Side-chain recognition between a nanobody and a sensor histidine kinase

The target is a sensor histidine kinase from Streptococcus uberis, possibly a single domain of it. Its binding site combines an acidic helix face with a neighbouring β-strand.

Target sequence: MLYTKLENNFQETPFVALDLNQVTKQVIGDTYEVIEDHAIDLEIVLADKALVMQGNKEQIYRLLENLLLNACYHNEKGSKVSISSKEDKKTIYLWVSGNGKKIRSFKLR

Starting nanobody (VHH) sequence: EVQLVESGGGLVQPGRSLTLSCAASGFTVSSSIMTWYRQAPGKQRELVAFIYQERIHYADSVKGRFTISRDNAKNSIYLQMNSLRPEDTALYYCAALPLRLRRPSTIDRYWGQGTQVTVSS

Predicted starting complex, target first:
Amino acid sequence: MLYTKLENNFQETPFVALDLNQVTKQVIGDTYEVIEDHAIDLEIVLADKALVMQGNKEQIYRLLENLLLNACYHNEKGSKVSISSKEDKKTIYLWVSGNGKKIRSFKLR
Amino acid sequence: EVQLVESGGGLVQPGRSLTLSCAASGFTVSSSIMTWYRQAPGKQRELVAFIYQERIHYADSVKGRFTISRDNAKNSIYLQMNSLRPEDTALYYCAALPLRLRRPSTIDRYWGQGTQVTVSS
């Protein structure tokens, strides 16, 4: 699994509070044409609460966008793709699976 | 309980217009991807249009003739179909993907039962 760490090296950080689930919903909405064009059977398994984290919203958006688009482009038409998130203790996880096989996962803080 | 109720289908002559309606309950259309699909006999289901927030998309085959719209107060979406052609004959479905938080489980698309549009002389 690919692990991506986000880092802020300055005291005047660009990090803001964001809700990962809301960013994920926005990405799904913005990429829906591609999902439909590839006849992707999208499964969404998000935590049942807000997943508030500190981060750069634009970077997280682009990460999620690339993840979802790559899943659409690199799976056969009609494939089942799932996007999932959860919080375990103080760690937020997000991953994408295609036809039951995990494609990528991230440990997000 | 989630429900989608389509209405407005019928038999019309080529060149005429129809407006389809889809009334939703059990979720909010304004926070959902709302889609019109159609399926003609012997053909695969195809996307006609979707609306999500301020984004609207049309299939090339209907662009310029069909208009999707949303009325948040009535929790409904519409499909205005102008300049109808025989190839627009199909069963039209309203579908919804409610982008809401759920327990770890499948969030599936909800479907209406469809309304028949027949364009014939």
């Amino acid at each position: 699994m690919l692990y991506t760490k986000l880092e802020n090296n300055f005291q005047e950080t660009p990090f803001v509070a964001l809700d990962l689930n809301q960013v994920t919903k926005q990405v799904i909405g913005d990429t829906y044409e591609v999902i439909e064009d590839h006849a992707i059977d999208l499964e969404i398994v998000l935590a049942d609460k807000a997943l508030v984290m500190q981060g750069n919203k634009e970077q997280i958006y682009r990460l999620l966008e690339n993840l979802l688009l790559n899943a659409c482009y690199h799976n056969e038409k009609g494939s089942k793709v799932s996007i999932s998130s959860k919080e375990d203790k103080k760690t937020i996880y997000l991953w994408v699976s295609g036809n039951g096989k995990k494609i990528r996962s991230f440990k997000l803080r | 309980e989630v429900q989608l109720v389509e209405s407005g289908g019928g038999l019309v002559q080529p060149g005429r217009s129809l407006t389809l309606s889809c009334a939703a309950s059990g979720f909010t259309v304004s926070s959902s991807i709302m889609t019109w699909y159609r399926q003609a006999p012997g053909k695969q289901r195809e996307l006609v249009a979707f609306i999500y927030q301020e984004r609207i998309h049309y299939a090339d085959s209907v662009k310029g003739r069909f208009t999707i719209s949303r009325d948040n107060a009535k929790n409904s979406i519409y499909l205005q179909m102008n300049s109808l052609r025989p190839e627009d004959t199909a069963l039209y479905y309203c579908a919804a993907l409610p982008l809401r938080l759920r327990r770890p489980s499948t969030i599936d698309r909800y479907w209406g039962q469809g309304t028949q549009v027949t364009v014939s002389s």

Numbering is sequential along each chain and follows no antibody scheme. All structures and binding outcomes are computed, with no experiment behind them.

On the target, the helix face runs from K25 to E36 and the strand from D41 to L46. The binder's CDR2 lies against the helix, while CDR3 reaches both elements. Each candidate is made from, and compared with, the baseline, meaning the best design so far.

The R109→Y variant's affinity is estimated to be far lower than the baseline's. In CDR3, R109 hydrogen-bonds to target Y32 and forms a salt bridge with target E36. Tyrosine cannot supply that charge, a plausible cause, although the variant cannot be placed reliably on the target.

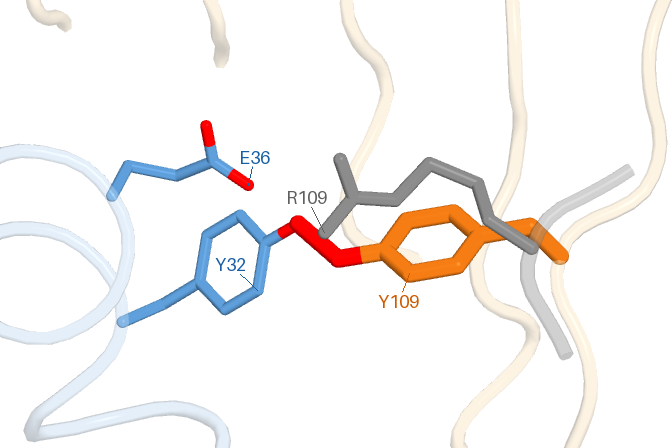
R109→Y beside target Y32 and E36, with the old side chain gray, the new one orange and target residues blue. These views use one predicted model apiece and draw its polar contacts as dashes; the text counts only contacts that most of the models share.

I107→K in CDR3 is predicted to strengthen binding greatly and becomes the baseline. Isoleucine rests against target I44, whereas lysine lies against target D41, whose acidity probably suits it. The pose also shifts: binder P104 now pairs its backbone with target I44, and binder R55 gains a salt bridge to target E33. The benefit may therefore be spread across the interface.

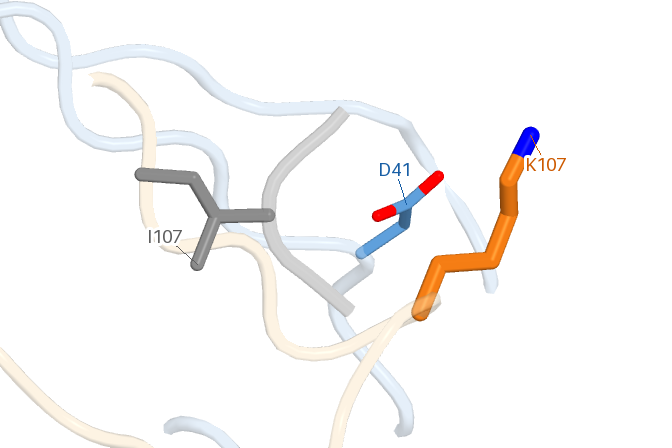
I107→K near target D41, with the old binder laid onto the new pose.

The predicted affinity conferred by F50→Y + Y52→N + R109→K trails the baseline's by a wide margin. In CDR2, Y50 exchanges packing against target E33 for hydrogen bonds to the helix backbone, and the small N52 loses tyrosine's fit against target K25 and G29. K109 keeps the bridge to target E36 but not the bond to Y32. Any of these losses could contribute.

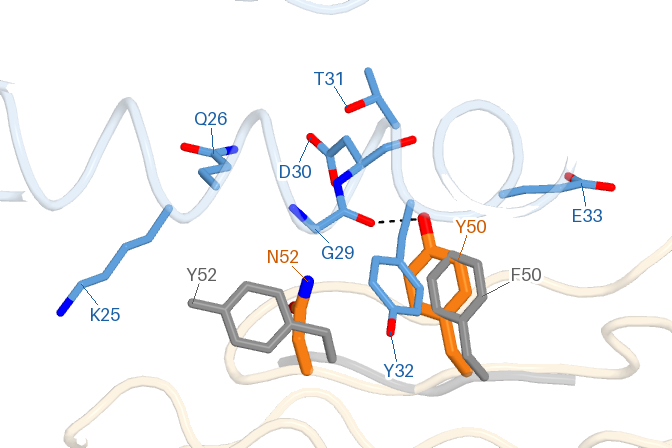
F50→Y + Y52→N near target K25, G29, D30, Y32 and E33.

For the binder carrying R103→L + K107→H, modelled association is strongly disfavored relative to the baseline. Leucine gives up a salt bridge to target E43, and histidine leaves target D41 to graze I44 as the pose shifts. Removing two positive CDR3 side chains beside an acidic strand is a likely cost.

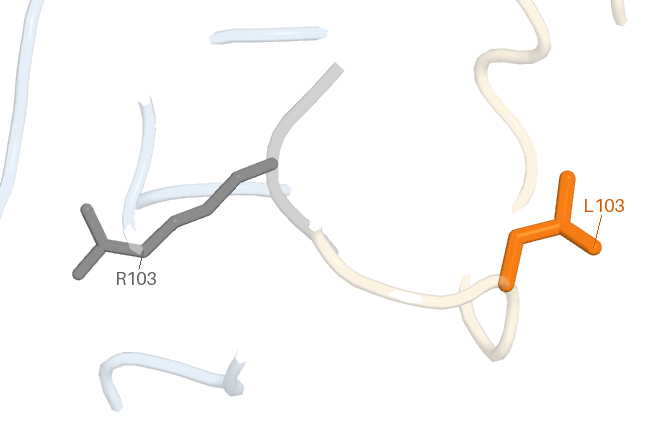
R103→L, with the old binder laid onto the new pose and no target residue close enough to draw.

F50→N + R109→Y gives a binder predicted to be far looser than the baseline. The edits remove a ring lying against target Y32 and E33, along with the charge paired with target E36. No dependable structure emerges, and since R109→Y was already damaging alone, the effect of N50 is unresolved.

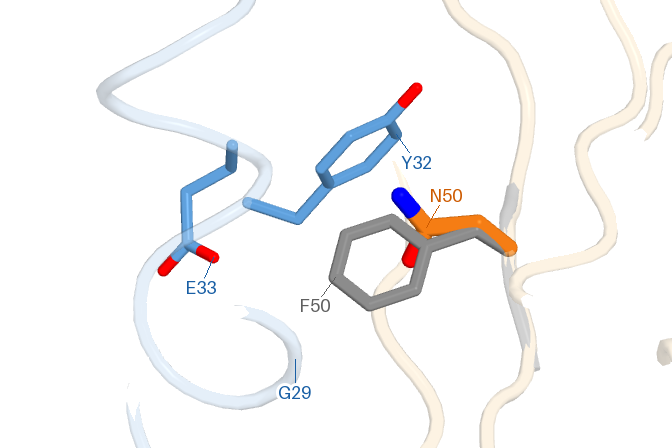
F50→N near target G29, Y32 and E33, with the variant laid onto the earlier design's pose.

The binder with H57→Y + P104→V is expected to bind more avidly than the baseline, and both edits carry forward. Y57 in CDR2 still lies against target E33, and V104 keeps the packing and backbone bond with target I44. A new backbone bond joins binder R102 to target L46. Valine suits extended strands better than proline and may improve this pairing, but its share cannot be separated from tyrosine's.

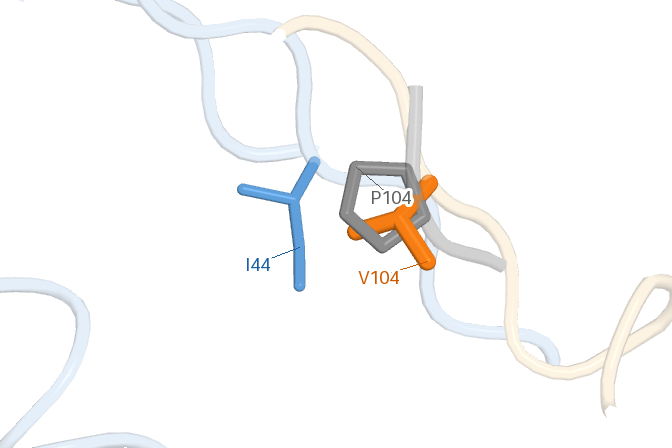
P104→V beside target I44.

The R55→T + R100→D + T106→P variant's affinity is estimated to be far below the baseline's. T55 in CDR2 hydrogen-bonds to target D30 but loses the bridge to E33. In CDR3, proline has neither an amide hydrogen nor a hydroxyl, and it forfeits threonine's bonds to the backbone of target L42. Binder position 100 only brushes target K25 either way, making the other edits likelier causes.

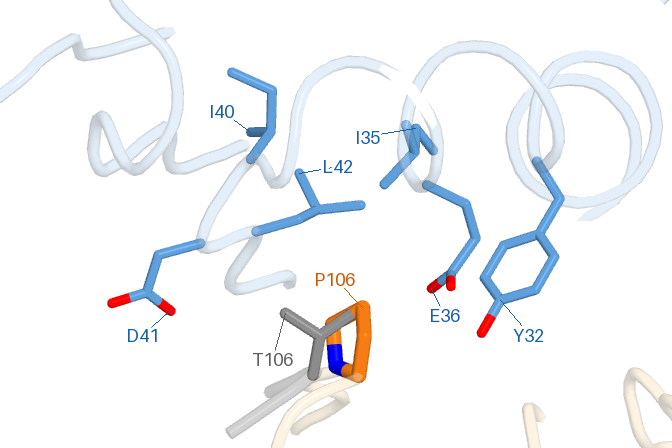
T106→P near target Y32, I40, D41 and L42.

R100→D + S105→T + K107→R is predicted to strengthen binding, and this candidate becomes the baseline. T105 settles against target E43, where serine made only glancing contact. R107 keeps the packing and salt bridge that lysine by now makes with target D41, and D100 stays peripheral. Threonine's extra methyl group may help, though no edit is isolated.

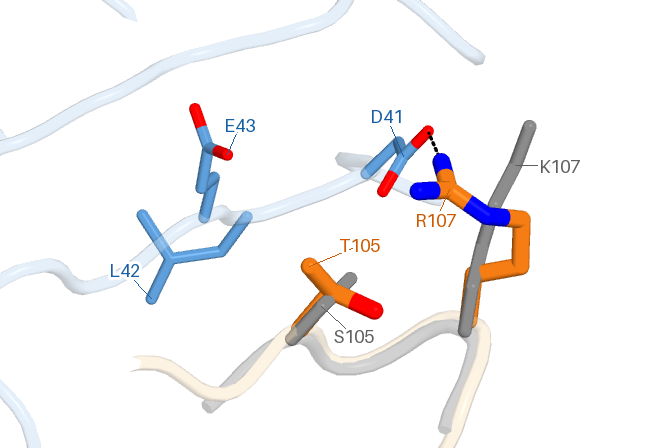
S105→T + K107→R along target D41, L42 and E43.

The computed affinity conferred by L99→E falls far short of the baseline's. This CDR3 leucine lies against target K25 and also holds it through a backbone hydrogen bond. Glutamate replaces both contacts with a salt bridge, which apparently does not repay the lost packing and the cost of stripping water from a carboxylate.

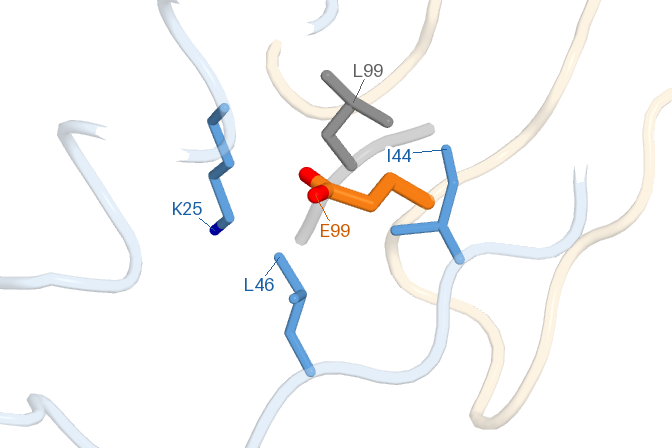
L99→E near target K25, I44 and L46.

With T106→S, predicted association is disfavored relative to the baseline. Serine keeps the contacts with target L42 but trades a hydrogen bond to the backbone of target I40 for one to D41. Threonine's branched side chain may hold its hydroxyl in a better orientation.

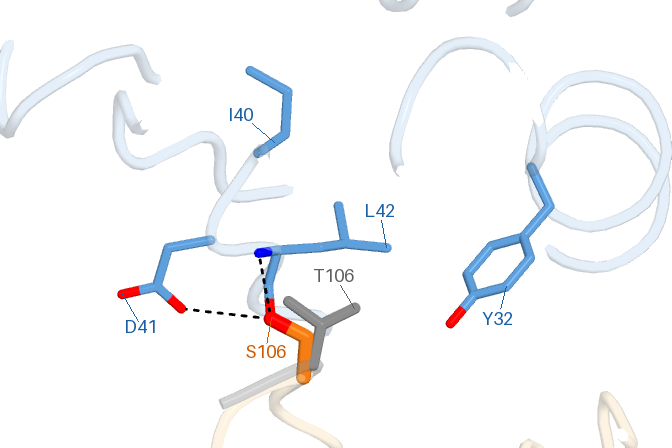
T106→S near target Y32, I40, D41 and L42.

R55→S + L99→E yields a binder modelled as much looser than the baseline. Serine hydrogen-bonds to target Q26 and D30 but abandons the bridge to E33, while binder L97 and R109 lose their contacts with target Y32. E99 again pairs with target K25, and because it is costly alone, serine's share is uncertain.

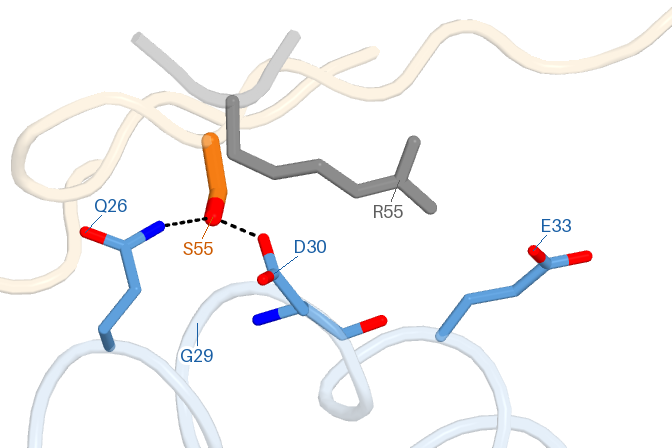
R55→S near target Q26, G29, D30 and E33.

The binder with R102→V + R107→K is expected to bind about as avidly as the baseline, which stays in place. V102 preserves the backbone bond to target L46 and the packing against D48, neither of which requires a charge. K107 remains against target D41, though without the salt bridge.

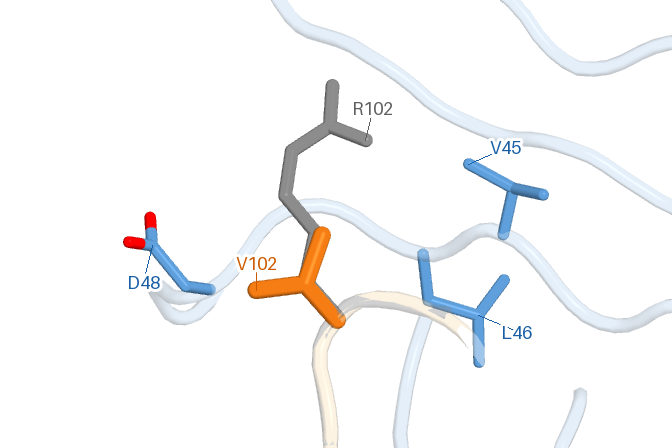
R102→V beside target V45, L46 and D48.

The Y57→N + V104→I variant's affinity is estimated to be much lower than the baseline's. Local contacts do not explain this, since N57 adds a hydrogen bond to target E33 and I104 retains the pairing with target I44. Indirect changes may matter: binder R55 loses its salt bridge, binder Y52 and T105 lose packing, and binder R107 approaches the like-charged target K80.

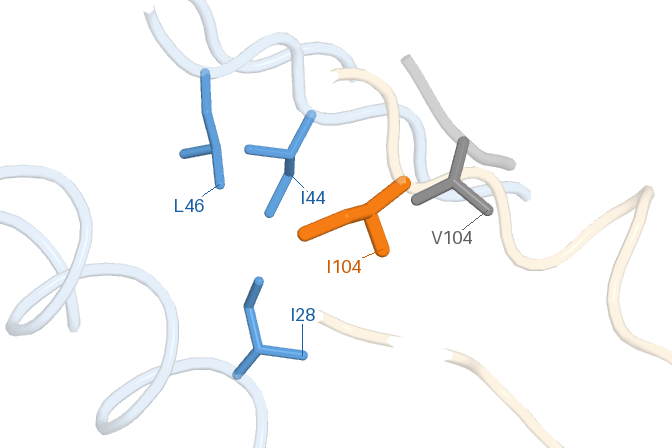
V104→I near target I28, I44 and L46.

I33→L + R55→Y + Y57→L is predicted to weaken binding sharply. L33 in CDR1 still touches target Y32. Target E33, however, loses its salt bridge from binder position 55, its packing with binder F50 and most of its contact with position 57. Uncovering this glutamate is a reasonable explanation for the combined result.

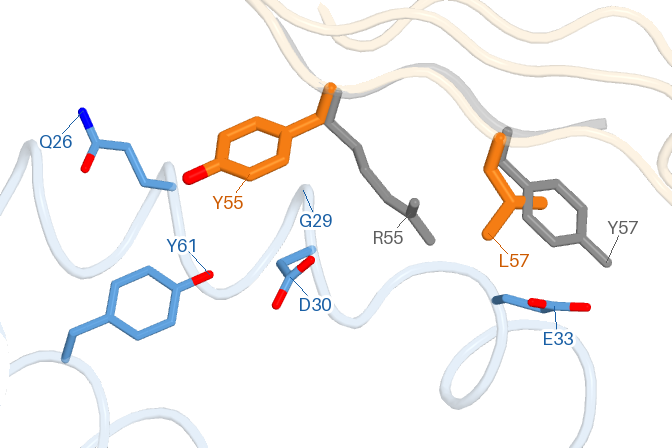
R55→Y + Y57→L near target Q26, G29, D30 and E33.

The predicted affinity conferred by R102→K roughly equals the baseline's, and the edit is not kept. Lysine maintains the backbone bond to target L46 and the contact with D48, suggesting that the main chain does much of the work here.

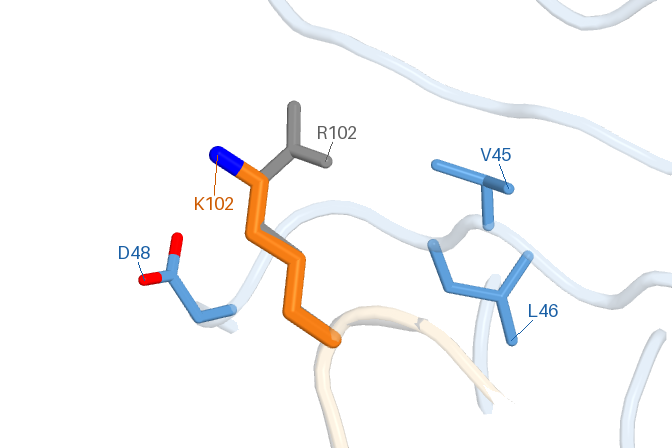
R102→K beside target V45, L46 and D48.

For the binder carrying L99→W + R102→Y, computed association is heavily disfavored relative to the baseline. Both rings add contacts, W99 with target I28 and I44, and Y102 with target A47 and K49. Yet binder Y52 leaves target K25, and binder R107 nears target K80. The added bulk may disturb the wider fit, although neither ring is tested alone.

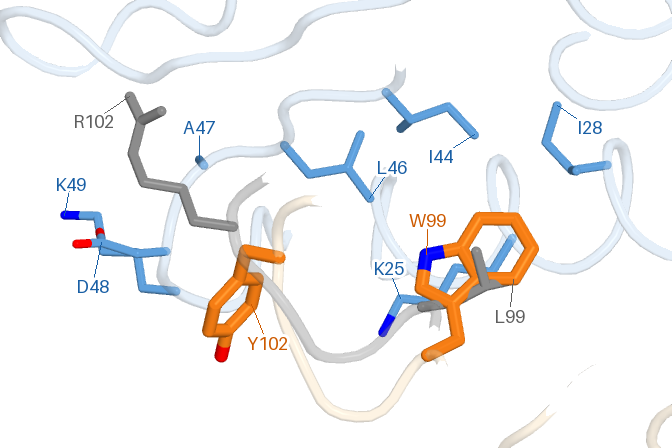
L99→W + R102→Y near target K25, I28, I44 and L46 to K49.

The best design of the series carries H57→Y + R100→D + P104→V + S105→T + I107→R. It is predicted to bind far better than the start, with a confidently modelled interface.

Final sequence: EVQLVESGGGLVQPGRSLTLSCAASGFTVSSSIMTWYRQAPGKQRELVAFIYQERIYYADSVKGRFTISRDNAKNSIYLQMNSLRPEDTALYYCAALPLDLRRVTTRDRYWGQGTQVTVSS

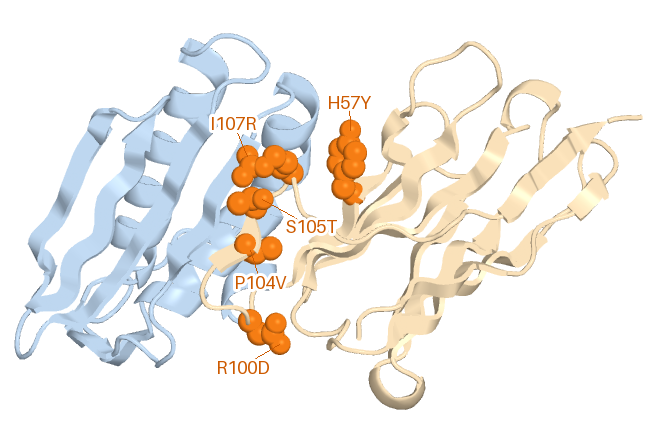
The final complex, with the target pale blue, the binder pale orange and side chains that differ from the start as orange spheres.

Along the target helix, the predictions favor positive charges set among aromatic rings. Binder R109 engages target Y32 and E36, binder R55 bridges to target E33, and binder F50, Y52 and Y57 cover the helix face. Leucine at binder position 99 is preferred to glutamate, despite the neighbouring target lysine.

Along the target strand, they favor a CDR3 that pairs backbone to backbone through positions 102, 104 and 106. The best arrangement has binder V104, T105 and T106, with R103 facing target E43 and arginine or lysine at 107 facing target D41. Binder position 102 accepts arginine, lysine or, in the combination tried, valine. The predictions argue against removing the positive charges at 55, 103, 107 and 109, placing serine or proline at 106, or putting large rings at 99 and 102 together. An added contact is no assurance of better predicted binding when existing ones are lost.